User: The target is the ribonuclease P protein component from a Chlorobiota bacterium.
Target sequence: MVKLRPLKRRKEIQHLWEQGQRLTSAMMTVVVLYREGENKGDVGYVVSVPRRRVRQAVERNRLRRLMRAALCTAVKQMQSTEGDIPFRAVGLVWRGSEEKPVKRLRLWDILPQVRELLRRAWEGCL
Starting antibody Fv, heavy chain (HC) then light chain (LC), each numbered sequentially: VH: QVQLVESGPGRVKPSQTLSLTCTVSGDSISSLKGIFNWIRQPAGKELEWIGRIRGDGNAYYNPSLKSRVTISVDRSKNEFSLTLNSVTAADTAVYFCGRFIYSDAKAYWGQGTLVTVSS VL: AIQMTQSPSTLSASVGDRVTITCRASQDIYDLIAWYQQKPGKAPKLLIYDASFRASGVPTRFSGSGSGTEFTLTISSLQPDDFASYYCQQQNPYYTFGRGTKVEIK

A model of the two together, with the target as the first chain:
């Protein structure tokens, strides 16, 4: 089973943002780099909650934790249903929520959109 | 516009193999987009899923049919196919092929083809 | 194998009614469920995928909800074109259909 590895190097993160393919939903943008047909490896990830979108640091930190949990969950489920993961790296960028304030968001509020975005991104690899 | 058309024999004898082909037009299977499905429906009865295949060859089959069923993709002919071995009268149904494309948020279906299993 | 229990099997309703159809899965399927409409002699038409996402061109009166093991399809105000059979289908990872719900004119 492939594992998620946080991207920590600034150059790796910058490369993802600059070269990755983007797909957008109401609450989030996903950015992906595809594998070049190699064997499985860890999937690099990063989550971003812009300060202009969420002003309080406590709320940003909580939301990052939810986004990481949603991404981990979605990738595991995708492996069980879709097979080998085609991504080398995945970024999630928060856009907002019209229906709930950030402090009331739970995993089940964001997981469906993360999953749907990853399925669209996986289809785009084909 | 994407269109799917099922083709194959309308009648198959018991114990023989049922073979159907779904021809895709208006878009190429070589794009590998989407999930390709076979489903069936006996007259007056519920829908039954047979199996699905992705453009990369990844396939899942209904466990009740798995020992008898194969689905494959022929990119050069822009087709995907269904093979069902050792048929009985219980396999008499209208067979539909379908394609769901996530980026379109849309499913495309053939019109269906009746297959009768009889002597 | 995941079993899908769809209810009711038949539902009588009038134009303008709010209609709710339920599916229960024997195991957690997360949000991996689709809802289809089918009219006699026709191929099924996708309404909802991944529990709550409307397919392209589907009217907003159709909505899906639920996660885990219990799911609903709701038609907020039934229209004449909505008298049909409805099927849920789990997709984790086999695409098992429910037995269907026939929505009939009262």
């Amino acid at each position: 089973m492939v594992k998620l590895r946080p991207l920590k190097r600034r150059k790796e993160i910058q490369h993802l943002w600059e070269q990755g393919q983007r797909l957008t939903s109401a609450m989030m943008t996903v950015v992906v780099l595809y594998r070049e047909g190699e064997n499985k490896g860890d999937v690099g990830y990063v989550v971003s909650v812009p300060r202009r979108r969420v002003r309080q640091a406590v709320e940003r930190n909580r939301l990052r934790r939810l986004m990481r949990a949603a991404l981990c969950t979605a990738v595991k489920q995708m492996q069980s249903t879709e097979g080998d993961i085609p991504f080398r790296a995945v970024g999630l960028v928060w856009r907002g929520s019209e229906e709930k304030p950030v402090k009331r968001l739970r995993l089940w509020d964001i997981l469906p959109q993360v999953r749907e975005l990853l399925r669209r991104a996986w289809e785009g690899c084909l | 516009q994407v269109q799917l058309v099922e083709s194959g024999p309308g009648r198959v004898k018991p114990s023989q193999t049922l073979s159907l082909t779904c021809t895709v037009s208006g878009d190429s299977i070589s794009s590998l987009k989407g999930i390709f499905n076979w489903i069936r429906q006996p007259a007056g009865k519920e829908l039954e899923w047979i199996g699905r295949i992705r453009g990369d060859g990844n396939a899942y089959y209904n466990p009740s049919l798995k020992s008898r069923v194969t689905i494959s993709v022929d990119r050069s002919k822009n087709e995907f196919s269904l093979t069902l071995n050792s048929v009985t009268a219980a396999d008499t149904a209208v067979y539909f092929c379908g394609r769901f494309i996530y980026s379109d948020a849309k499913a495309y279906w053939g019109q269906g083809t009746l297959v009768t299993v009889s002597s | 194998a995941i079993q899908m229990t769809q209810s009711p099997s038949t539902l009588s309703a009038s134009v303008g009614d709010r209609v709710t159809i339920t599916c229960r899965a024997s195991q957690d399927i997360y949000d991996l469920i689709a809802w289809y409409q089918q009219k006699p002699g026709k191929a099924p038409k996708l309404l909802i995928y991944d529990a709550s996402f409307r397919a392209s061109g589907v009217p907003t009166r159709f909505s899906g909800s639920g996660s885990g093991t219990e799911f609903t399809l709701t038609i907020s105000s039934l229209q004449p074109d909505d008298f049909a059979s409805y099927y849920c289908q789990q997709q984790n990872p086999y695409y098992t259909f429910g037995r269907g719900t026939k929505v009939e004119i009262k």
The structures and the binding outcomes discussed here are all computed, not measured. Take the starting design as the reference. What happens with HC R54M in CDR-H2 together with LC Y30L in CDR-L1?

Expert: This mutant is predicted to bind worse than the reference, which stays as it is. The contacts can't say why, because neither design has a reliably modelled interface. In general terms, methionine removes arginine's positive charge, and leucine removes tyrosine's ring and hydroxyl.

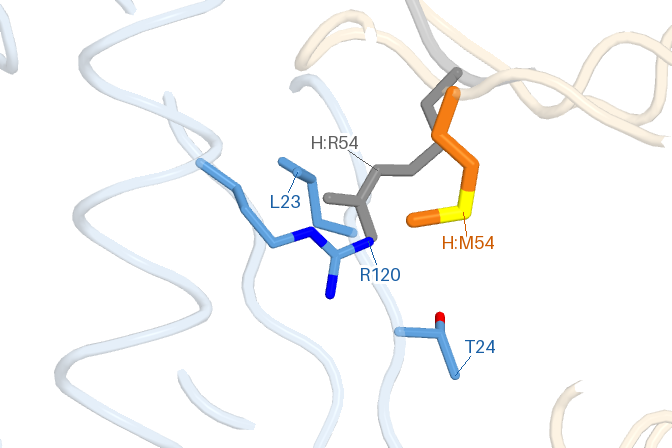
HC R54M, with the old side chain in gray, the new one in orange and the target's Leu23, Thr24 and Arg120 in blue; the old binder is laid onto the new pose. Throughout, dashed lines are the polar contacts of just the one model drawn; the text follows the consensus of the predictions, so the two can differ.

User: Now three changes at once: HC I29S in CDR-H1, LC A51L in CDR-L2 and LC P93K in CDR-L3. Do they help?

Expert: By the model, this mutant is far more likely to bind, so all three changes enter the reference. An interface can now be read. LC Lys93 lightly touches the target's Ser80 and Thr81, while HC Ser29 and LC Leu51 make no lasting contact. Those touches are too slight to explain so large a gain, and the three changes can't be separated.

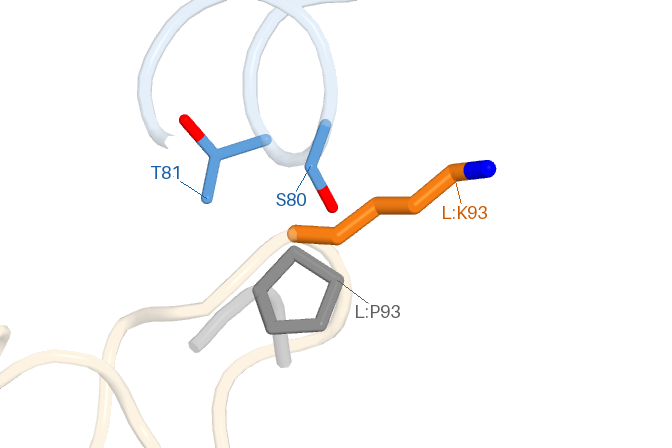
LC P93K beside the target's Ser80 and Thr81.

User: What if two heavy-chain aromatics become tryptophan, F36W in CDR-H1 and Y102W in CDR-H3?

Expert: The pair is predicted to be strongly deleterious, and the reference is kept. There, HC Tyr102 lies against the target's Arg119 and Arg120, and its backbone hydrogen-bonds to Glu123. HC Phe36 has no lasting target contact. The mutant loses any dependable pose. Tryptophan is bulkier than either original residue, so poor fit is a possible reason, at one site or both.

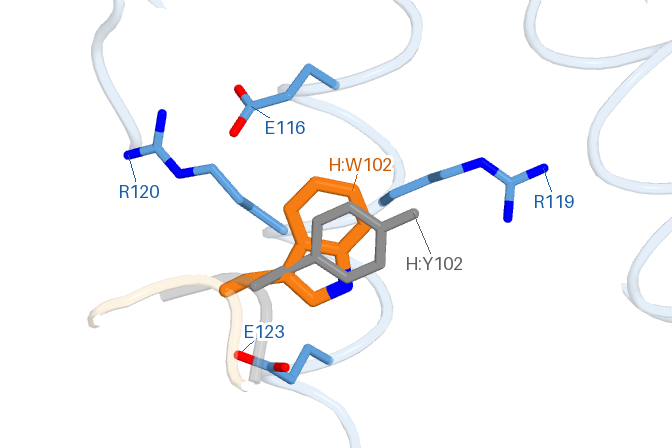
HC Y102W near the target's Glu116, Arg119, Arg120 and Glu123, with the mutant laid onto the earlier design's pose.

User: And on the light chain, L32Y in CDR-L1 with K93S in CDR-L3?

Expert: This mutant is far inferior by the score, so neither change is kept. In the reference, LC Leu32 rests on the target's Thr81, and LC Lys93 grazes Ser80 and Thr81. No trustworthy pose remains to show what replaces them. Tyrosine is larger and more polar than leucine, which may suit this spot poorly, but serine's shorter, uncharged side chain could also matter.

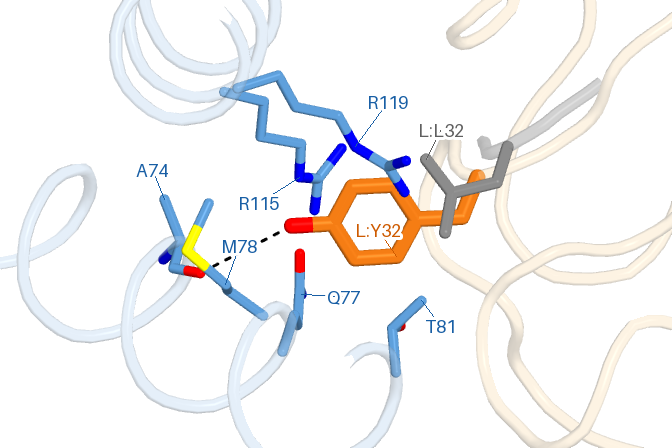
LC L32Y with the target's Ala74, Gln77, Met78, Thr81, Arg115 and Arg119.

User: How does the reference respond to LC D31G in CDR-L1 plus LC S52Y in CDR-L2?

Expert: The two changes together are expected to help, and both are carried forward. There is a cost: LC Asp31 had a salt bridge with the target's Arg115, and glycine only brushes it. LC Ser52 had no lasting contact, whereas Tyr52 packs against Pro112 and Gln113 and hydrogen-bonds to Gln113 and to the backbone of Asp109. A plausible reading is that tyrosine's ring and hydroxyl outweigh the lost charge pair. Heavy-chain contacts around Glu82 also shift, so the credit stays shared.

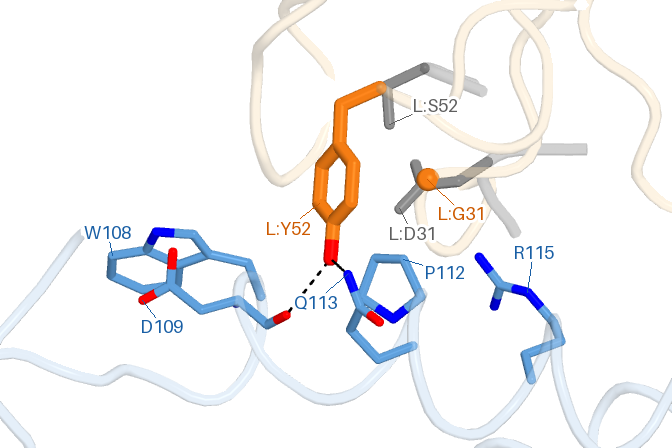
LC S52Y and LC D31G with the target's Trp108, Asp109, Pro112, Gln113 and Arg115.

User: Suppose HC R54G is combined with LC Y52F, which removes only the new tyrosine's hydroxyl.

Expert: The model rates this mutant much less likely to bind, and the reference holds. HC Arg54 had a salt bridge with the target's Glu82, a hydrogen bond to that residue's backbone, and packing on Trp122 and Leu126; glycine has no lasting contact. LC Phe52 still packs on Pro112 and Gln113 but loses both hydrogen bonds. The loss of polar contacts at both sites fits the result, without showing which matters more.

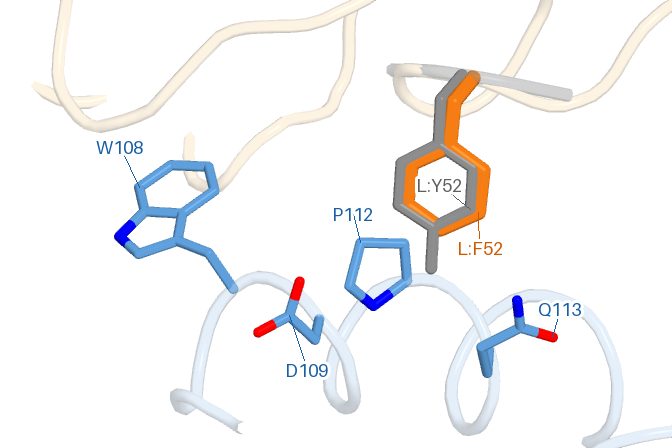
LC Y52F with the target's Trp108, Asp109, Pro112 and Gln113.

User: What about a gentler change there, HC R54K, with LC L32R?

Expert: The pair is predicted to be neutral, so the reference is unchanged. HC Lys54 keeps only light contact with the target's Glu82 and Trp122, though HC Arg52 picks up a salt bridge with Glu82. LC Leu32 packed on Gln77 and Arg115; Arg32 lies along Arg115 and Arg119 despite the matching charges. The new salt bridge may offset some of what is lost.

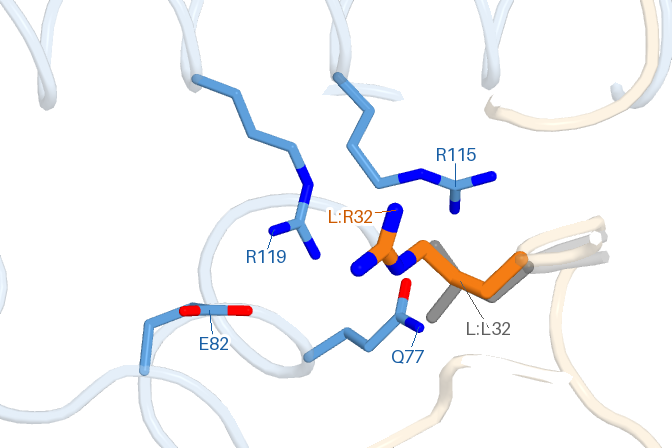
LC L32R with the target's Gln77, Glu82, Arg115 and Arg119.

User: Try HC D56N in CDR-H2 with LC Y30D in CDR-L1.

Expert: This mutant is predicted to bind worse, and neither change is adopted. HC Asp56 packs on the target's Leu126, but Asn56 just skims Trp122. LC Asp30 keeps tyrosine's packing on Gln77 and its backbone hydrogen bond to Arg115. Elsewhere, HC Arg54 loses its hydrogen bond to the backbone of Glu82 and its packing on Leu126, which may contribute to the decline.

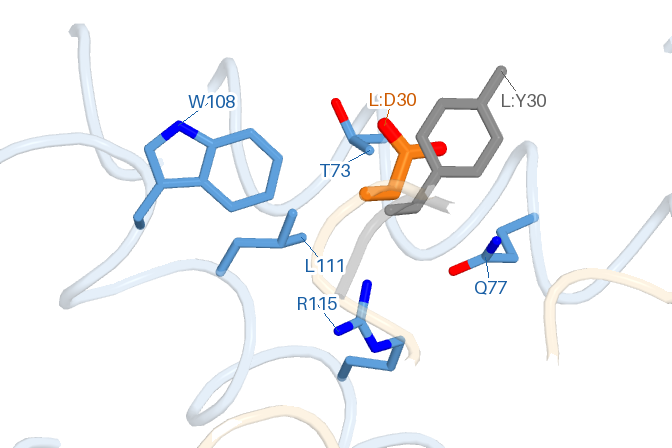
LC Y30D with the target's Thr73, Gln77, Trp108, Leu111 and Arg115.

User: Does HC F100L in CDR-H3 work alongside LC Y52R?

Expert: It is expected to hurt badly, so the reference remains. HC residue 100 touches the target's Glu123 only lightly, as phenylalanine or as leucine. LC Arg52 keeps the hydrogen bond to the backbone of Asp109 but loses the packing on Pro112 and Gln113 and the hydrogen bond to Gln113. Losing the aromatic ring is a likely factor, though the pair leaves this unproven.

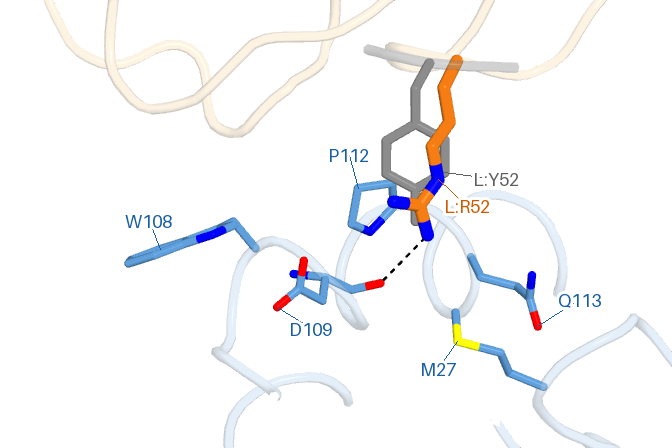
LC Y52R with the target's Met27, Trp108, Asp109, Pro112 and Gln113.

User: Next, a triple: HC G34D in CDR-H1, HC N58D in CDR-H2 and LC L32Y.

Expert: By the score this mutant is far inferior, and all three changes are dropped. In the reference, HC Gly34 lightly meets the target's Glu123, HC Asn58 skims Thr81, Glu82 and Gly83, and LC Leu32 packs on Gln77 and Arg115. The mutant has no dependable pose. Both new aspartates would sit near target glutamates, so charge repulsion is a reasonable suspicion.

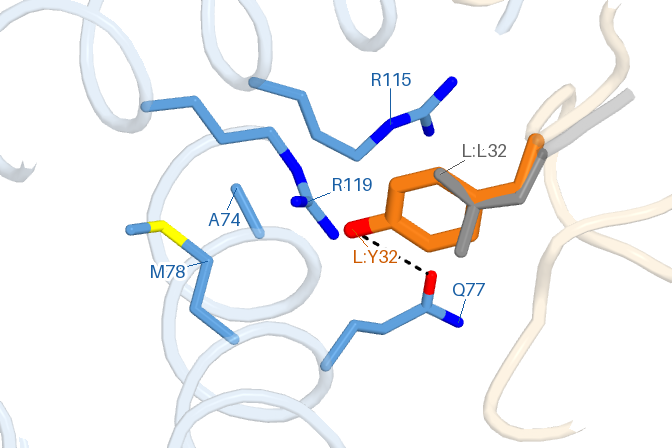
LC L32Y with the target's Ala74, Gln77, Met78, Arg115 and Arg119.

User: And HC R54K again, now with LC Y52S?

Expert: The model predicts much worse binding, and the reference stands. HC Lys54 does well here, keeping the salt bridge with the target's Glu82, the hydrogen bond to its backbone and the packing on Trp122. LC Ser52 loses every lasting contact that Tyr52 had. As the same lysine was neutral overall beside L32R, the small serine looks the likelier culprit, though that is an inference across two pairs.

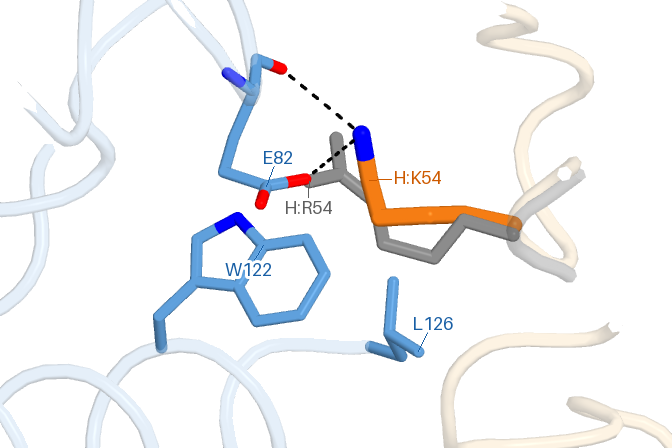
HC R54K with the target's Glu82, Trp122 and Leu126.

User: What do HC G55S and LC F53L do, both in the second CDRs of their chains?

Expert: Together they are predicted to be beneficial, and both join the reference. HC residue 55 has no lasting target contact before or after. LC Phe53 packed on the target's Pro112, Gln113 and Glu116; Leu53 keeps Pro112 and Glu116. Around it, LC Asp50 now packs on Pro112, Leu51 on Trp108 and Tyr52 on Asp109. The smaller leucine may let its neighbours sit closer.

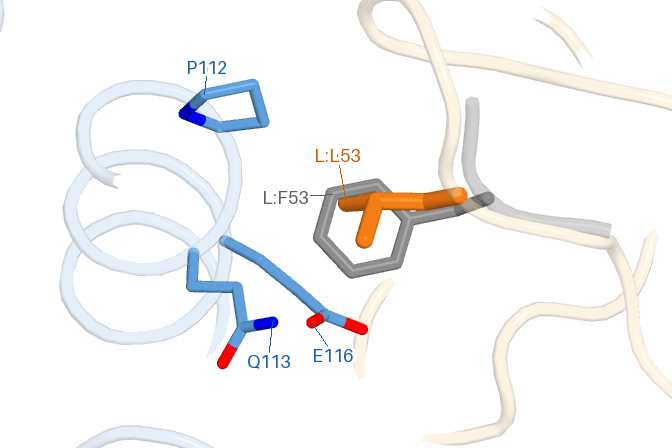
LC F53L with the target's Pro112, Gln113 and Glu116.

User: With that reference, what follows from HC S103N in CDR-H3 and LC L51G in CDR-L2?

Expert: This mutant is much less likely to bind, by the model, so the reference is retained. HC Asn103 preserves serine's hydrogen bonds to the target's Glu123 and adds contacts with Arg120. LC Gly51, however, loses leucine's packing on Trp108 and Pro112. That lost hydrophobic surface is a plausible cause, but HC Lys33 also leaves Glu123.

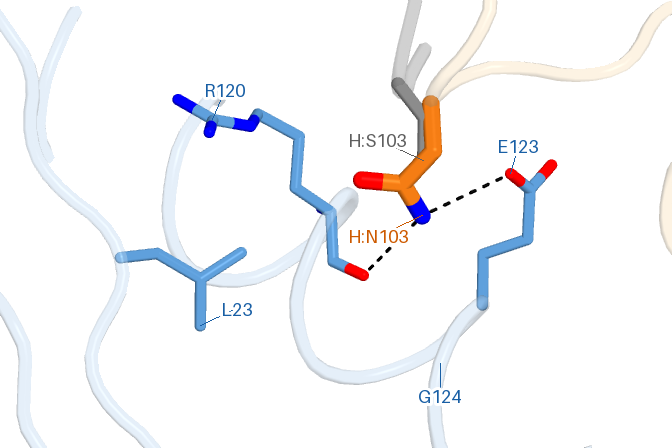
HC S103N with the target's Leu23, Arg120, Glu123 and Gly124.

User: How about LC G31N with LC Y52S?

Expert: The pair is predicted to be highly deleterious, and neither change is taken up. LC Gly31 and Asn31 both touch the target's Arg115 only faintly. LC Ser52 again forfeits the packing on Asp109, Pro112 and Gln113 and both hydrogen bonds. Serine is probably too small to replace tyrosine here, though asparagine's share is unknown.

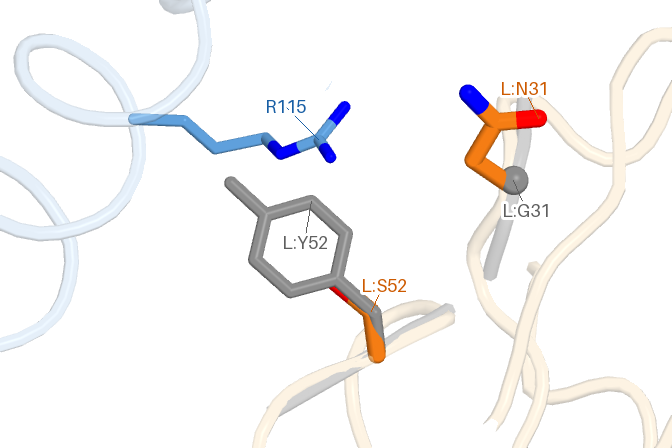
LC Y52S and LC G31N with the target's Arg115, the old binder laid onto the new pose.

User: Which design is best overall, then?

Expert: The reference that gained HC G55S and LC F53L, which also carries HC I29S and LC A51L, P93K, D31G and S52Y. It is predicted to bind far better than the starting design.
Best design, HC then LC: VH: QVQLVESGPGRVKPSQTLSLTCTVSGDSSSSLKGIFNWIRQPAGKELEWIGRIRSDGNAYYNPSLKSRVTISVDRSKNEFSLTLNSVTAADTAVYFCGRFIYSDAKAYWGQGTLVTVSS VL: AIQMTQSPSTLSASVGDRVTITCRASQDIYGLIAWYQQKPGKAPKLLIYDLYLRASGVPTRFSGSGSGTEFTLTISSLQPDDFASYYCQQQNKYYTFGRGTKVEIK

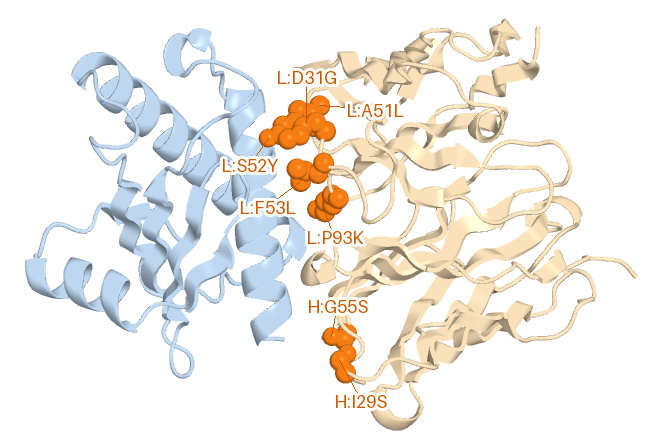
The whole final complex, with the target in pale blue, the binder in pale orange and the side chains that differ from the start as orange spheres.

User: What does this target want from a binder?

Expert: The predictions favor a light chain that covers the target's Trp108 to Glu116 stretch. LC position 52 wants tyrosine, for both packing and hydrogen bonds: phenylalanine, arginine and serine there all came with large losses, though always beside another change. Positions 51 and 53 suit leucine, and glycine at 51 is best avoided. At 32, leucine fits; arginine was tolerated in one pair, while tyrosine twice accompanied a collapse.

On the heavy chain, position 54 wants a long, positive side chain for the target's Glu82. Arginine is the safest choice, lysine is possible, and glycine looks poor. Keep Tyr102 and Ser103 near Arg119, Arg120 and Glu123.

Charge needs care. New acids near Glu82 and Glu123 look risky, whereas LC Asp50 forms salt bridges with Arg115 and Arg119. Even so, a salt bridge isn't decisive: the mutant that lost LC Asp31's still improved when Tyr52 arrived with it.